Researcher: The target is a bacterial cyclophilin TM1367-like domain-containing protein.

Target sequence: MGERIKITAGPIVLEAELGDTETAREVIKALPIESTAQTWGDEIYFTIPVQMGRDDTARDVVGMGEIGYWPPGRAFCIFFGPTPASEGNEIRAASAVNIIGRVLGDPTVLKQVKDGDIVRLEKKD

Starting minibinder: SKEEVLQEVKDYVKEHLDSEDKDAVLERAFEILSKEKFDYLKALRIISFFARQGFDLDEVEEHIKKHMGESEAFLKAVEIVKEQ

The two are predicted to dock like this:
């Protein structure tokens, strides 16, 4: 159903599945993407060359390993635990993100990623 | 460190959300934030946090100007968050 991508973030390589939304399609059209990671608690995010507004999938509270697109920063966001915006153990984005996919495998390996690490997004056949 | 400053600001603001003197809370919060420099994406995250906690973004902007001068990162972040 969705498109498989490979995510390389510093020393970490993961696969993800992107969904069918317009935001997800625009991300896929922009692949390959290279950017520089920033951290925000148990979230990494980075700018991508995609400009989209909030859509009807948008949520503030997300799930473990979910991928969002954050319109204010034009950012691809990967969540793997609480963030500075979270209360308790919830996983909360800084503000609503369009839900565009999820990481396959264990997203908590992304805790090893640091500010400034190179991130690459690529299609996976 | 930037992470320590962000944690200190988060803790301070959450501890004082019921304060009657919101300007004093912002004054202290931006005093803490000025200990470090943050790029535009981090500034967006920080301003989004203040907006979510219910602070008046015009008052936030006044404290940015007072404590951070003409910080392009934070002033642009306020503009963007106001549009949300």
């Amino acid at each position: 159903m969705g498109e498989r991508i490979k995510i390389t973030a510093g020393p970490i390589v993961l696969e993800a599945e992107l969904g069918d939304t317009e935001t997800a399609r625009e991300v896929i059209k922009a692949l390959p993407i290279e950017s520089t990671a920033q951290t925000w608690g148990d979230e990494i995010y980075f700018t991508i060359p995609v400009q989209m507004g909030r859509d009807d999938t948008a949520r503030d509270v997300v799930g473990m390993g979910e991928i969002g697109y954050w319109p204010p920063g034009r950012a691809f966001c990967i969540f793997f635990g609480p963030t500075p915006a979270s209360e308790g153990n919830e996983i909360r984005a800084a503000s609503a993100v369009n839900i565009i996919g999820r990481v396959l495998g264990d997203p908590t390996v992304l805790k090893q990623v640091k500010d400034g690490d190179i991130v690459r997004l690529e299609k996976k056949d | 460190s930037k992470e320590e400053v962000l944690q200190e600001v988060k803790d301070y603001v959450k501890e004082h959300l019921d304060s009657e003197d919101k300007d004093a809370v912002l004054e202290r919060a931006f005093e803490i934030l000025s200990k470090e420099k943050f790029d535009y994406l981090k500034a967006l995250r920080i301003i989004s946090f203040f907006a979510r906690q219910g602070f008046d973004l015009d008052e936030v902007e006044e404290h940015i100007k007072k404590h951070m001068g003409e910080s392009e990162a934070f002033l642009k972040a306020v503009e963007i968050v106001k549009e949300q």

Modeller: All structures and binding effects here are computed rather than measured, and may be mistaken.

Researcher: The first step puts R45E and S48M into the binder. Worth it?

Modeller: Probably not; binding is predicted to fall. In the parent, our best design so far, R45 on helix 3 lies against the target's W40, Y45, W70 and A94 and forms a salt bridge with E43. S48 just grazes W70, A94 and S95. The variant has no reliable pose. Glutamate may be repelled by E43, but the bulkier methionine could also be responsible.

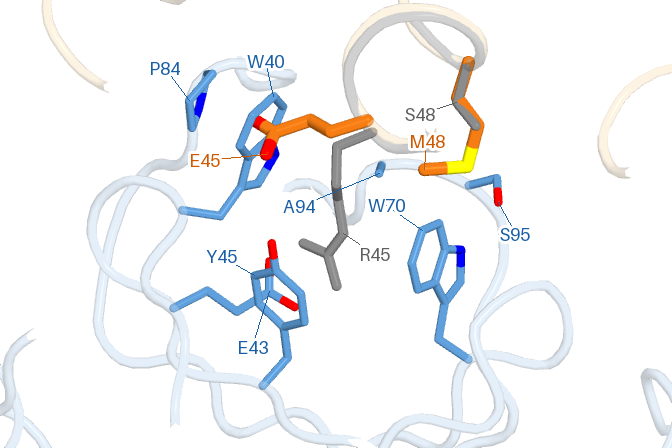
R45E and S48M laid onto the parent's pose near W40, E43 and W70, with old side chains gray, new ones orange and target residues blue. These views use one predicted model apiece and draw its polar contacts as dashes; a bond that most other predictions lack is treated as absent in the text.

Researcher: Compare the L41I and L44E variant with the parent: which should bind more tightly?

Modeller: The parent, by a wide predicted margin. Both leucines are on helix 3, L41 against the target's Q38, Y45, T47 and G73, and L44 against W70 and P72. The variant can't be placed with confidence. Burying a charge at 44 could be costly, as could isoleucine's branching near the backbone at 41.

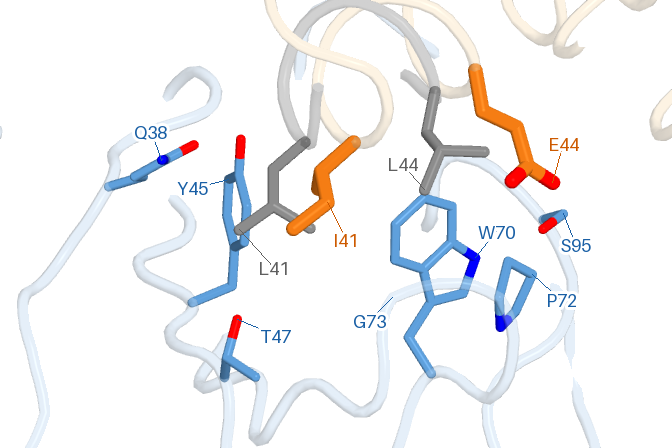
L41I and L44E near the target's Y45, W70 and P72.

Researcher: Is it true that K10Q with L41F would leave binding unaffected?

Modeller: No, predicted binding drops sharply. K10, on helix 1, rests on the target's P84 and hydrogen-bonds to its backbone. No convincing pose remains after the substitutions. The phenyl ring may crowd leucine's site by Y45, though this step can't separate the two effects.

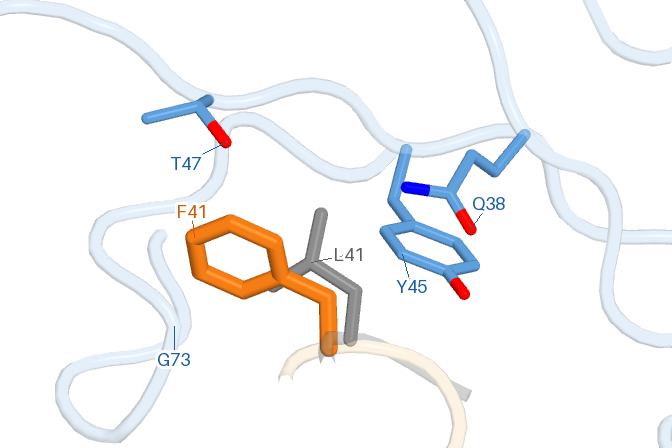
L41F beside the target's Q38, Y45, T47 and G73.

Researcher: Is R45A worth making?

Modeller: Not for binding; no change is expected. Alanine keeps contact with the target's W40 but gives up Y45, W70, A94 and the E43 salt bridge. Meanwhile the binder's K10 loses its hydrogen bond, and K14 gains one to the backbone of the target's S86. Arginine seems less essential than its contacts suggest.

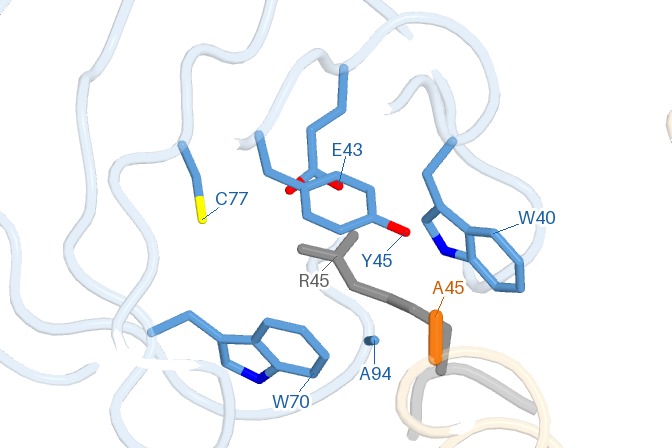
R45A near the target's W40, E43, Y45 and W70.

Researcher: Which should bind more tightly, I80E or the parent?

Modeller: Neither; the predictions look equivalent. I80, on helix 5, leans on the target's P72, which glutamate only brushes. K10's hydrogen bond also disappears. Position 80 is probably peripheral enough to accept a charge.

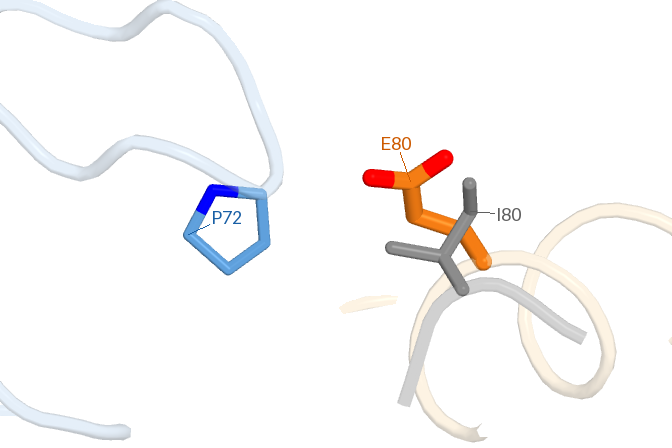
I80E next to the target's P72.

Researcher: Would I46R with R52I leave binding unaffected?

Modeller: No, it is predicted to drop. On helix 3, I46 lightly touches the target's W40, while R52 lies against its R92 despite their like charges. The variant's pose is uncertain. Any relief from that repulsion may be outweighed by a long, charged side chain at 46, but neither substitution is isolated.

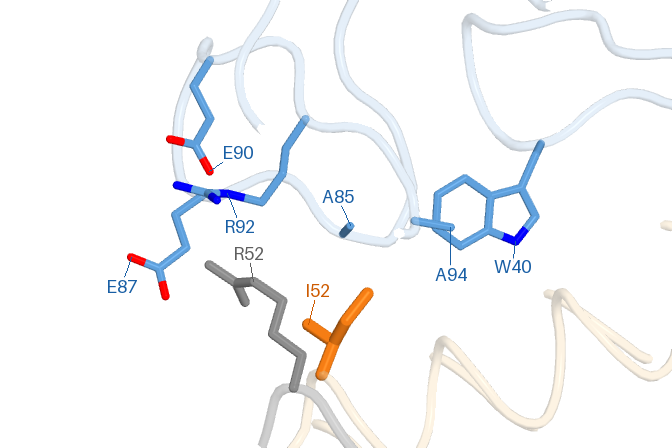
R52I near the target's E87, E90 and R92.

Researcher: What about R52K with K65E? Worth it?

Modeller: Not for binding, which is expected to stay level. K52 trades the contact with the target's R92 for a salt bridge with D60. Position 65, on helix 4, makes no lasting contact either way. The binder's Q84 reaches the target's P72, and K14 bonds to the S86 backbone as K10's bond is lost. An attractive new charge pair need not bring a net gain.

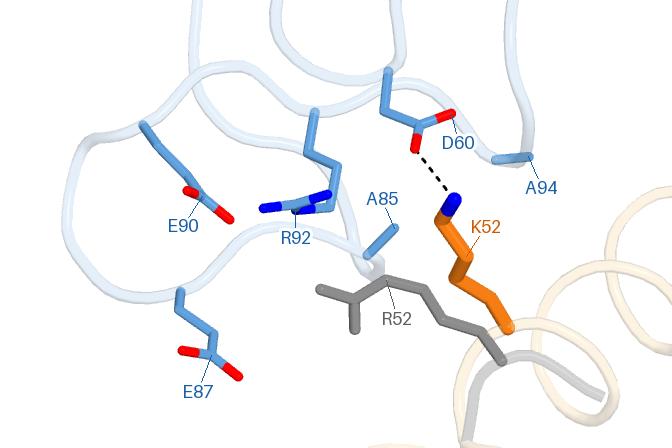
R52K with the target's D60, E87 and R92.

Researcher: Compare L41W with the parent: which is favored?

Modeller: The parent is predicted to bind far more tightly. Leucine nestles among the target's Q38, Y45, T47 and G73, whereas tryptophan yields no trustworthy pose. As this is a lone substitution, the loss traces to position 41, where the indole is probably too large.

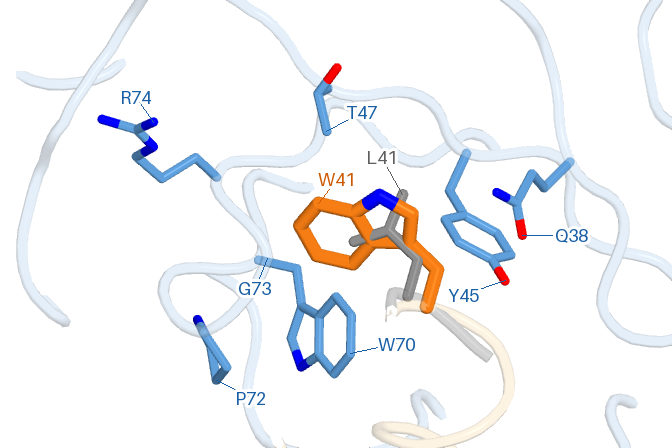
L41W laid onto the parent's pose, among the target's Q38, Y45, T47 and G73.

Researcher: Is it true that S48A would make no difference?

Modeller: Yes, predicted binding is essentially unaffected. Serine skims the target's W70, A94 and S95, and alanine skims only A94. The binder's K14 bonds to the backbone of P84 and S86, while K10 lets go of its bond. The serine hydroxyl appears dispensable.

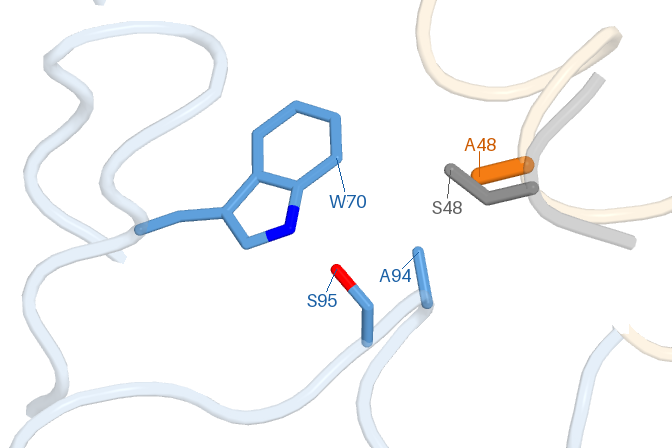
S48A near the target's W70, A94 and S95.

Researcher: Is L44F worth trying?

Modeller: Probably not; a large fall in binding is predicted. Leucine sits against the target's W70 and P72, and phenylalanine leaves no dependable pose. Rings can stack well on tryptophan and proline, but this spot may lack room for one.

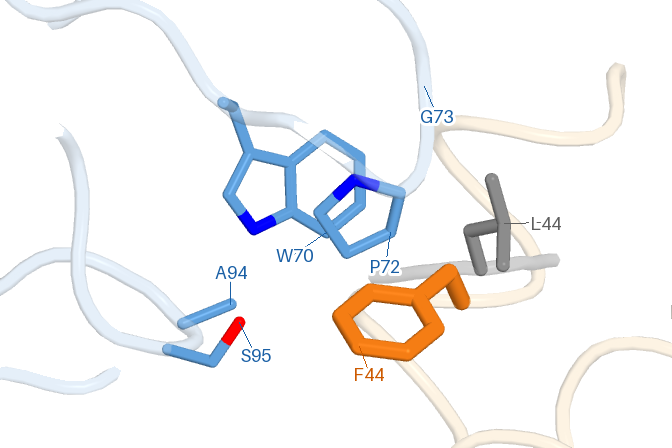
L44F beside the target's W70 and P72.

Researcher: Between the parent and L6I with Q53K, which should bind more tightly?

Modeller: The variant, in the predictions, so it becomes the parent. On helix 1, L6 touches the target's W40, and isoleucine touches P84 as well. On helix 3, Q53 has no stable partner, but lysine forms a salt bridge with the target's E87. The binder's K42 loses its hydrogen bond to Q38. Broader nonpolar packing, the charge pair or both could explain the gain.

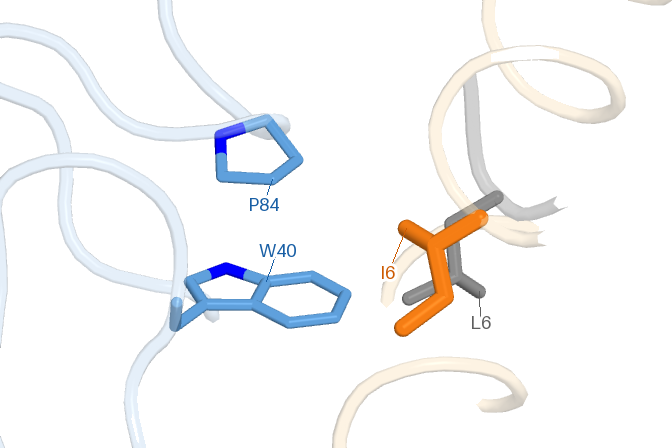
L6I with the target's W40 and P84.

Researcher: Would L44I with R45F leave binding as it is?

Modeller: No, it is expected to drop. I44 keeps the target's W70 but loses P72. F45 meets W40, A85 and A94, giving up Y45, W70 and the E43 salt bridge. The binder shifts, making new hydrogen bonds from E3 to the target's G41 backbone and from D39 to Y45, but breaking others of its contacts, including K42's salt bridge with D115. The new arrangement seems a poorer fit.

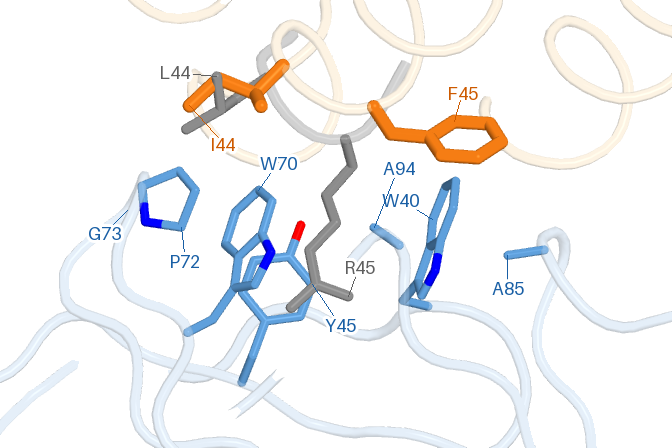
L44I and R45F near the target's W40, Y45, W70 and P72.

Researcher: Are I46A and F49W worth making together?

Modeller: Probably not; predicted binding falls. In this parent I46 rests on the target's W40. Alanine no longer reaches it, and the binder's I6 loses W40 too. At 49, also on helix 3, tryptophan only grazes the target's P84, as phenylalanine does. Thinner packing around W40 is a plausible cause, though either substitution might contribute.

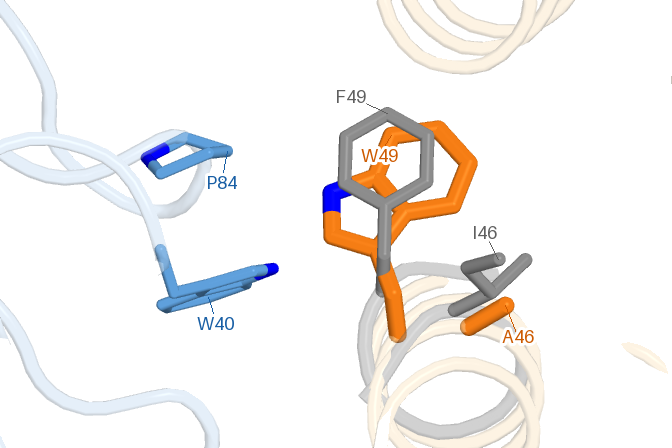
I46A and F49W near the target's W40 and P84.

Researcher: Compare R45L with the parent: which comes out ahead?

Modeller: The parent has the stronger predicted binding. Leucine keeps the target's W40, Y45 and W70 but loses A94 and the E43 salt bridge. The binder's I46 slips off W40, although S48 settles on A94 and K42 regains Q38. Since alanine is tolerated in the earlier parent, the missing bridge is an incomplete explanation. Leucine's branched shape may disturb neighboring packing.

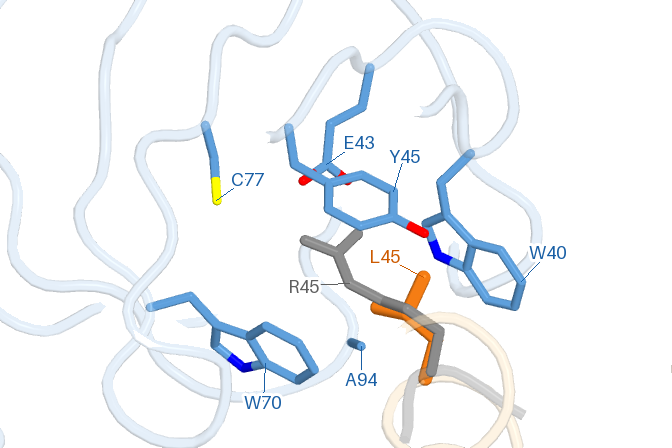
R45L among the target's W40, E43, Y45 and W70.

Researcher: Is it true that R52Y with K53D would leave binding unaffected?

Modeller: No, a drop is predicted. Tyrosine keeps contact with the target's R92 without the like charge and hydrogen-bonds to E87, and the binder's K42 again bonds to Q38. But D53 has no steady partner, so the E87 salt bridge is gone. An acid may be unwelcome near that glutamate, though tyrosine could share the blame.

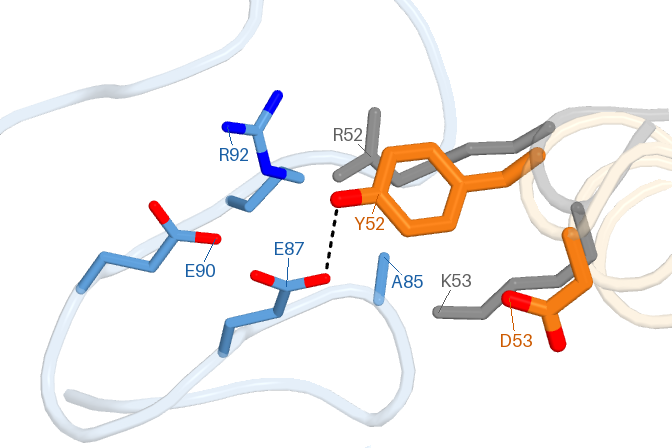
R52Y and K53D near the target's E87, E90 and R92.

Researcher: How about L41Y with R45I? Worth it?

Modeller: Probably not; binding is predicted to fall steeply. The parent's L41 contacts the target's Q38, Y45 and G73, with R45 along the aromatic patch beside E43. The variant finds no credible pose. Another ring at 41 fits the idea of crowding, but isoleucine at 45 may add to the loss.

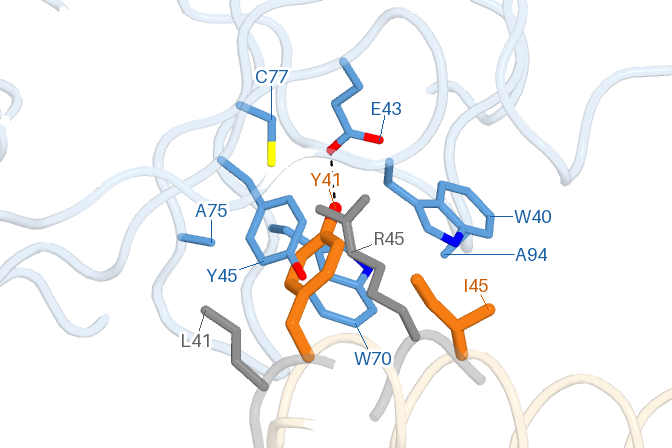
L41Y and R45I near the target's W40, E43, Y45 and W70.

Researcher: Which should bind more tightly, L41K or the parent?

Modeller: The parent, and the predicted gap is large. Lysine offers no well-defined pose in place of leucine's packing on the target's Q38, Y45 and G73. It is slender and flexible, so bulk is unlikely to be the whole story here. The site probably also resists a buried charge.

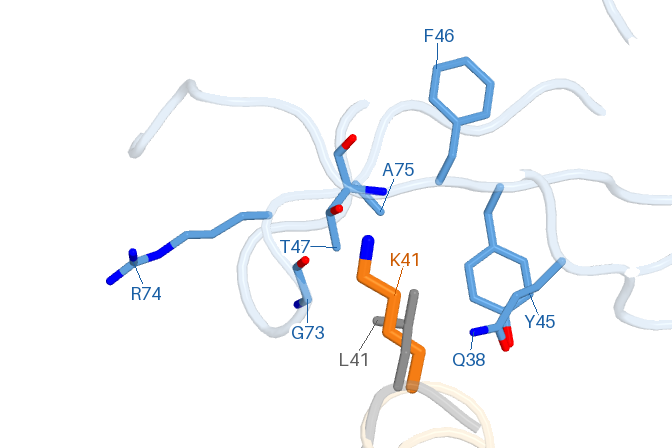
L41K laid onto the parent's pose, near the target's Q38, Y45 and G73.

Researcher: Would K2Q with D39N leave binding unchanged?

Modeller: No, predicted binding rises, and both substitutions carry forward. K2, on helix 1, has no persistent contact, while glutamine just reaches the target's D115. In the loop before helix 3, N39 keeps the hydrogen bond D39 makes to the target's Q38. Each swaps a charge for a neutral amide, but the contacts change too little to explain the gain.

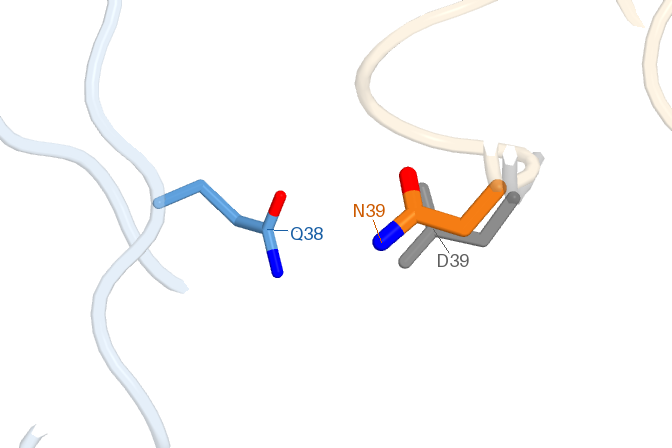
D39N beside the target's Q38.

Researcher: Is K10A worth making?

Modeller: Probably, yes. A large gain in binding is predicted, and it is kept. Alanine still rests on the target's P84, without lysine's hydrogen bond. The binder's K14 bonds to the backbone of P84 and S86, and K42 gains a bond to T39. R45 leaves A94, and R52 moves away from the like-charged R92. A small side chain may let helix 1 seat better. K14's bonds alone seem insufficient, since they also appear with S48A.

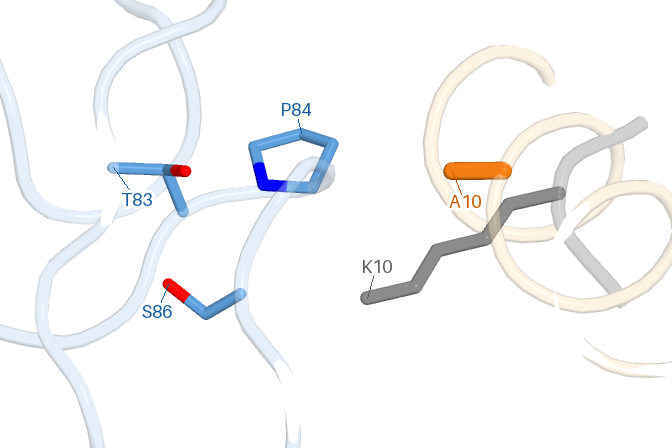
K10A near the target's T83, P84 and S86.

Researcher: Which design is best overall?

Modeller: That last variant, carrying K2Q, L6I, K10A, D39N and Q53K. It has a confidently modelled interface and is predicted to bind far better than the start.

Final sequence: SQEEVIQEVADYVKEHLDSEDKDAVLERAFEILSKEKFNYLKALRIISFFARKGFDLDEVEEHIKKHMGESEAFLKAVEIVKEQ

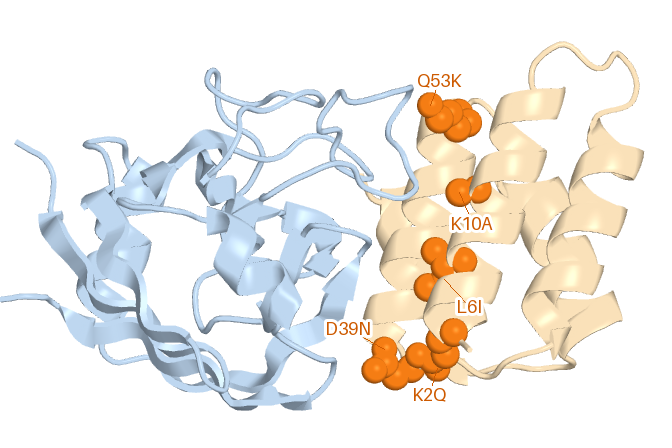
The final complex, with the target pale blue, the binder pale orange and side chains that differ from the start as orange spheres.

Researcher: What does this target want from a binder?

Modeller: The predictions favor a closely fitted nonpolar core on helix 3, with leucine at 41 by the target's Q38 and Y45, and leucine at 44 on W70 and P72. The binder's I6, I46 and F49 gather around W40. R45 spans the aromatic patch and pairs with E43; alanine is tolerated there, but nothing tried improves on arginine. Facing the target's P84, they favor a small residue at 10, with K14 bonding to that loop's backbone.

Polar contacts surround this core: the binder's N39 with Q38, K42 with T39 and D115, and R52 with D60. Lysine at 53 arrives in a favored pair, but ends up near the target's R92, so its E87 bridge is uncertain. Positions 48 and 80 accept alanine and glutamate respectively. The predictions argue against rings or charges at 41 and 44, leucine at 45, and thinning the packing on W40, although some of that evidence comes only from paired substitutions.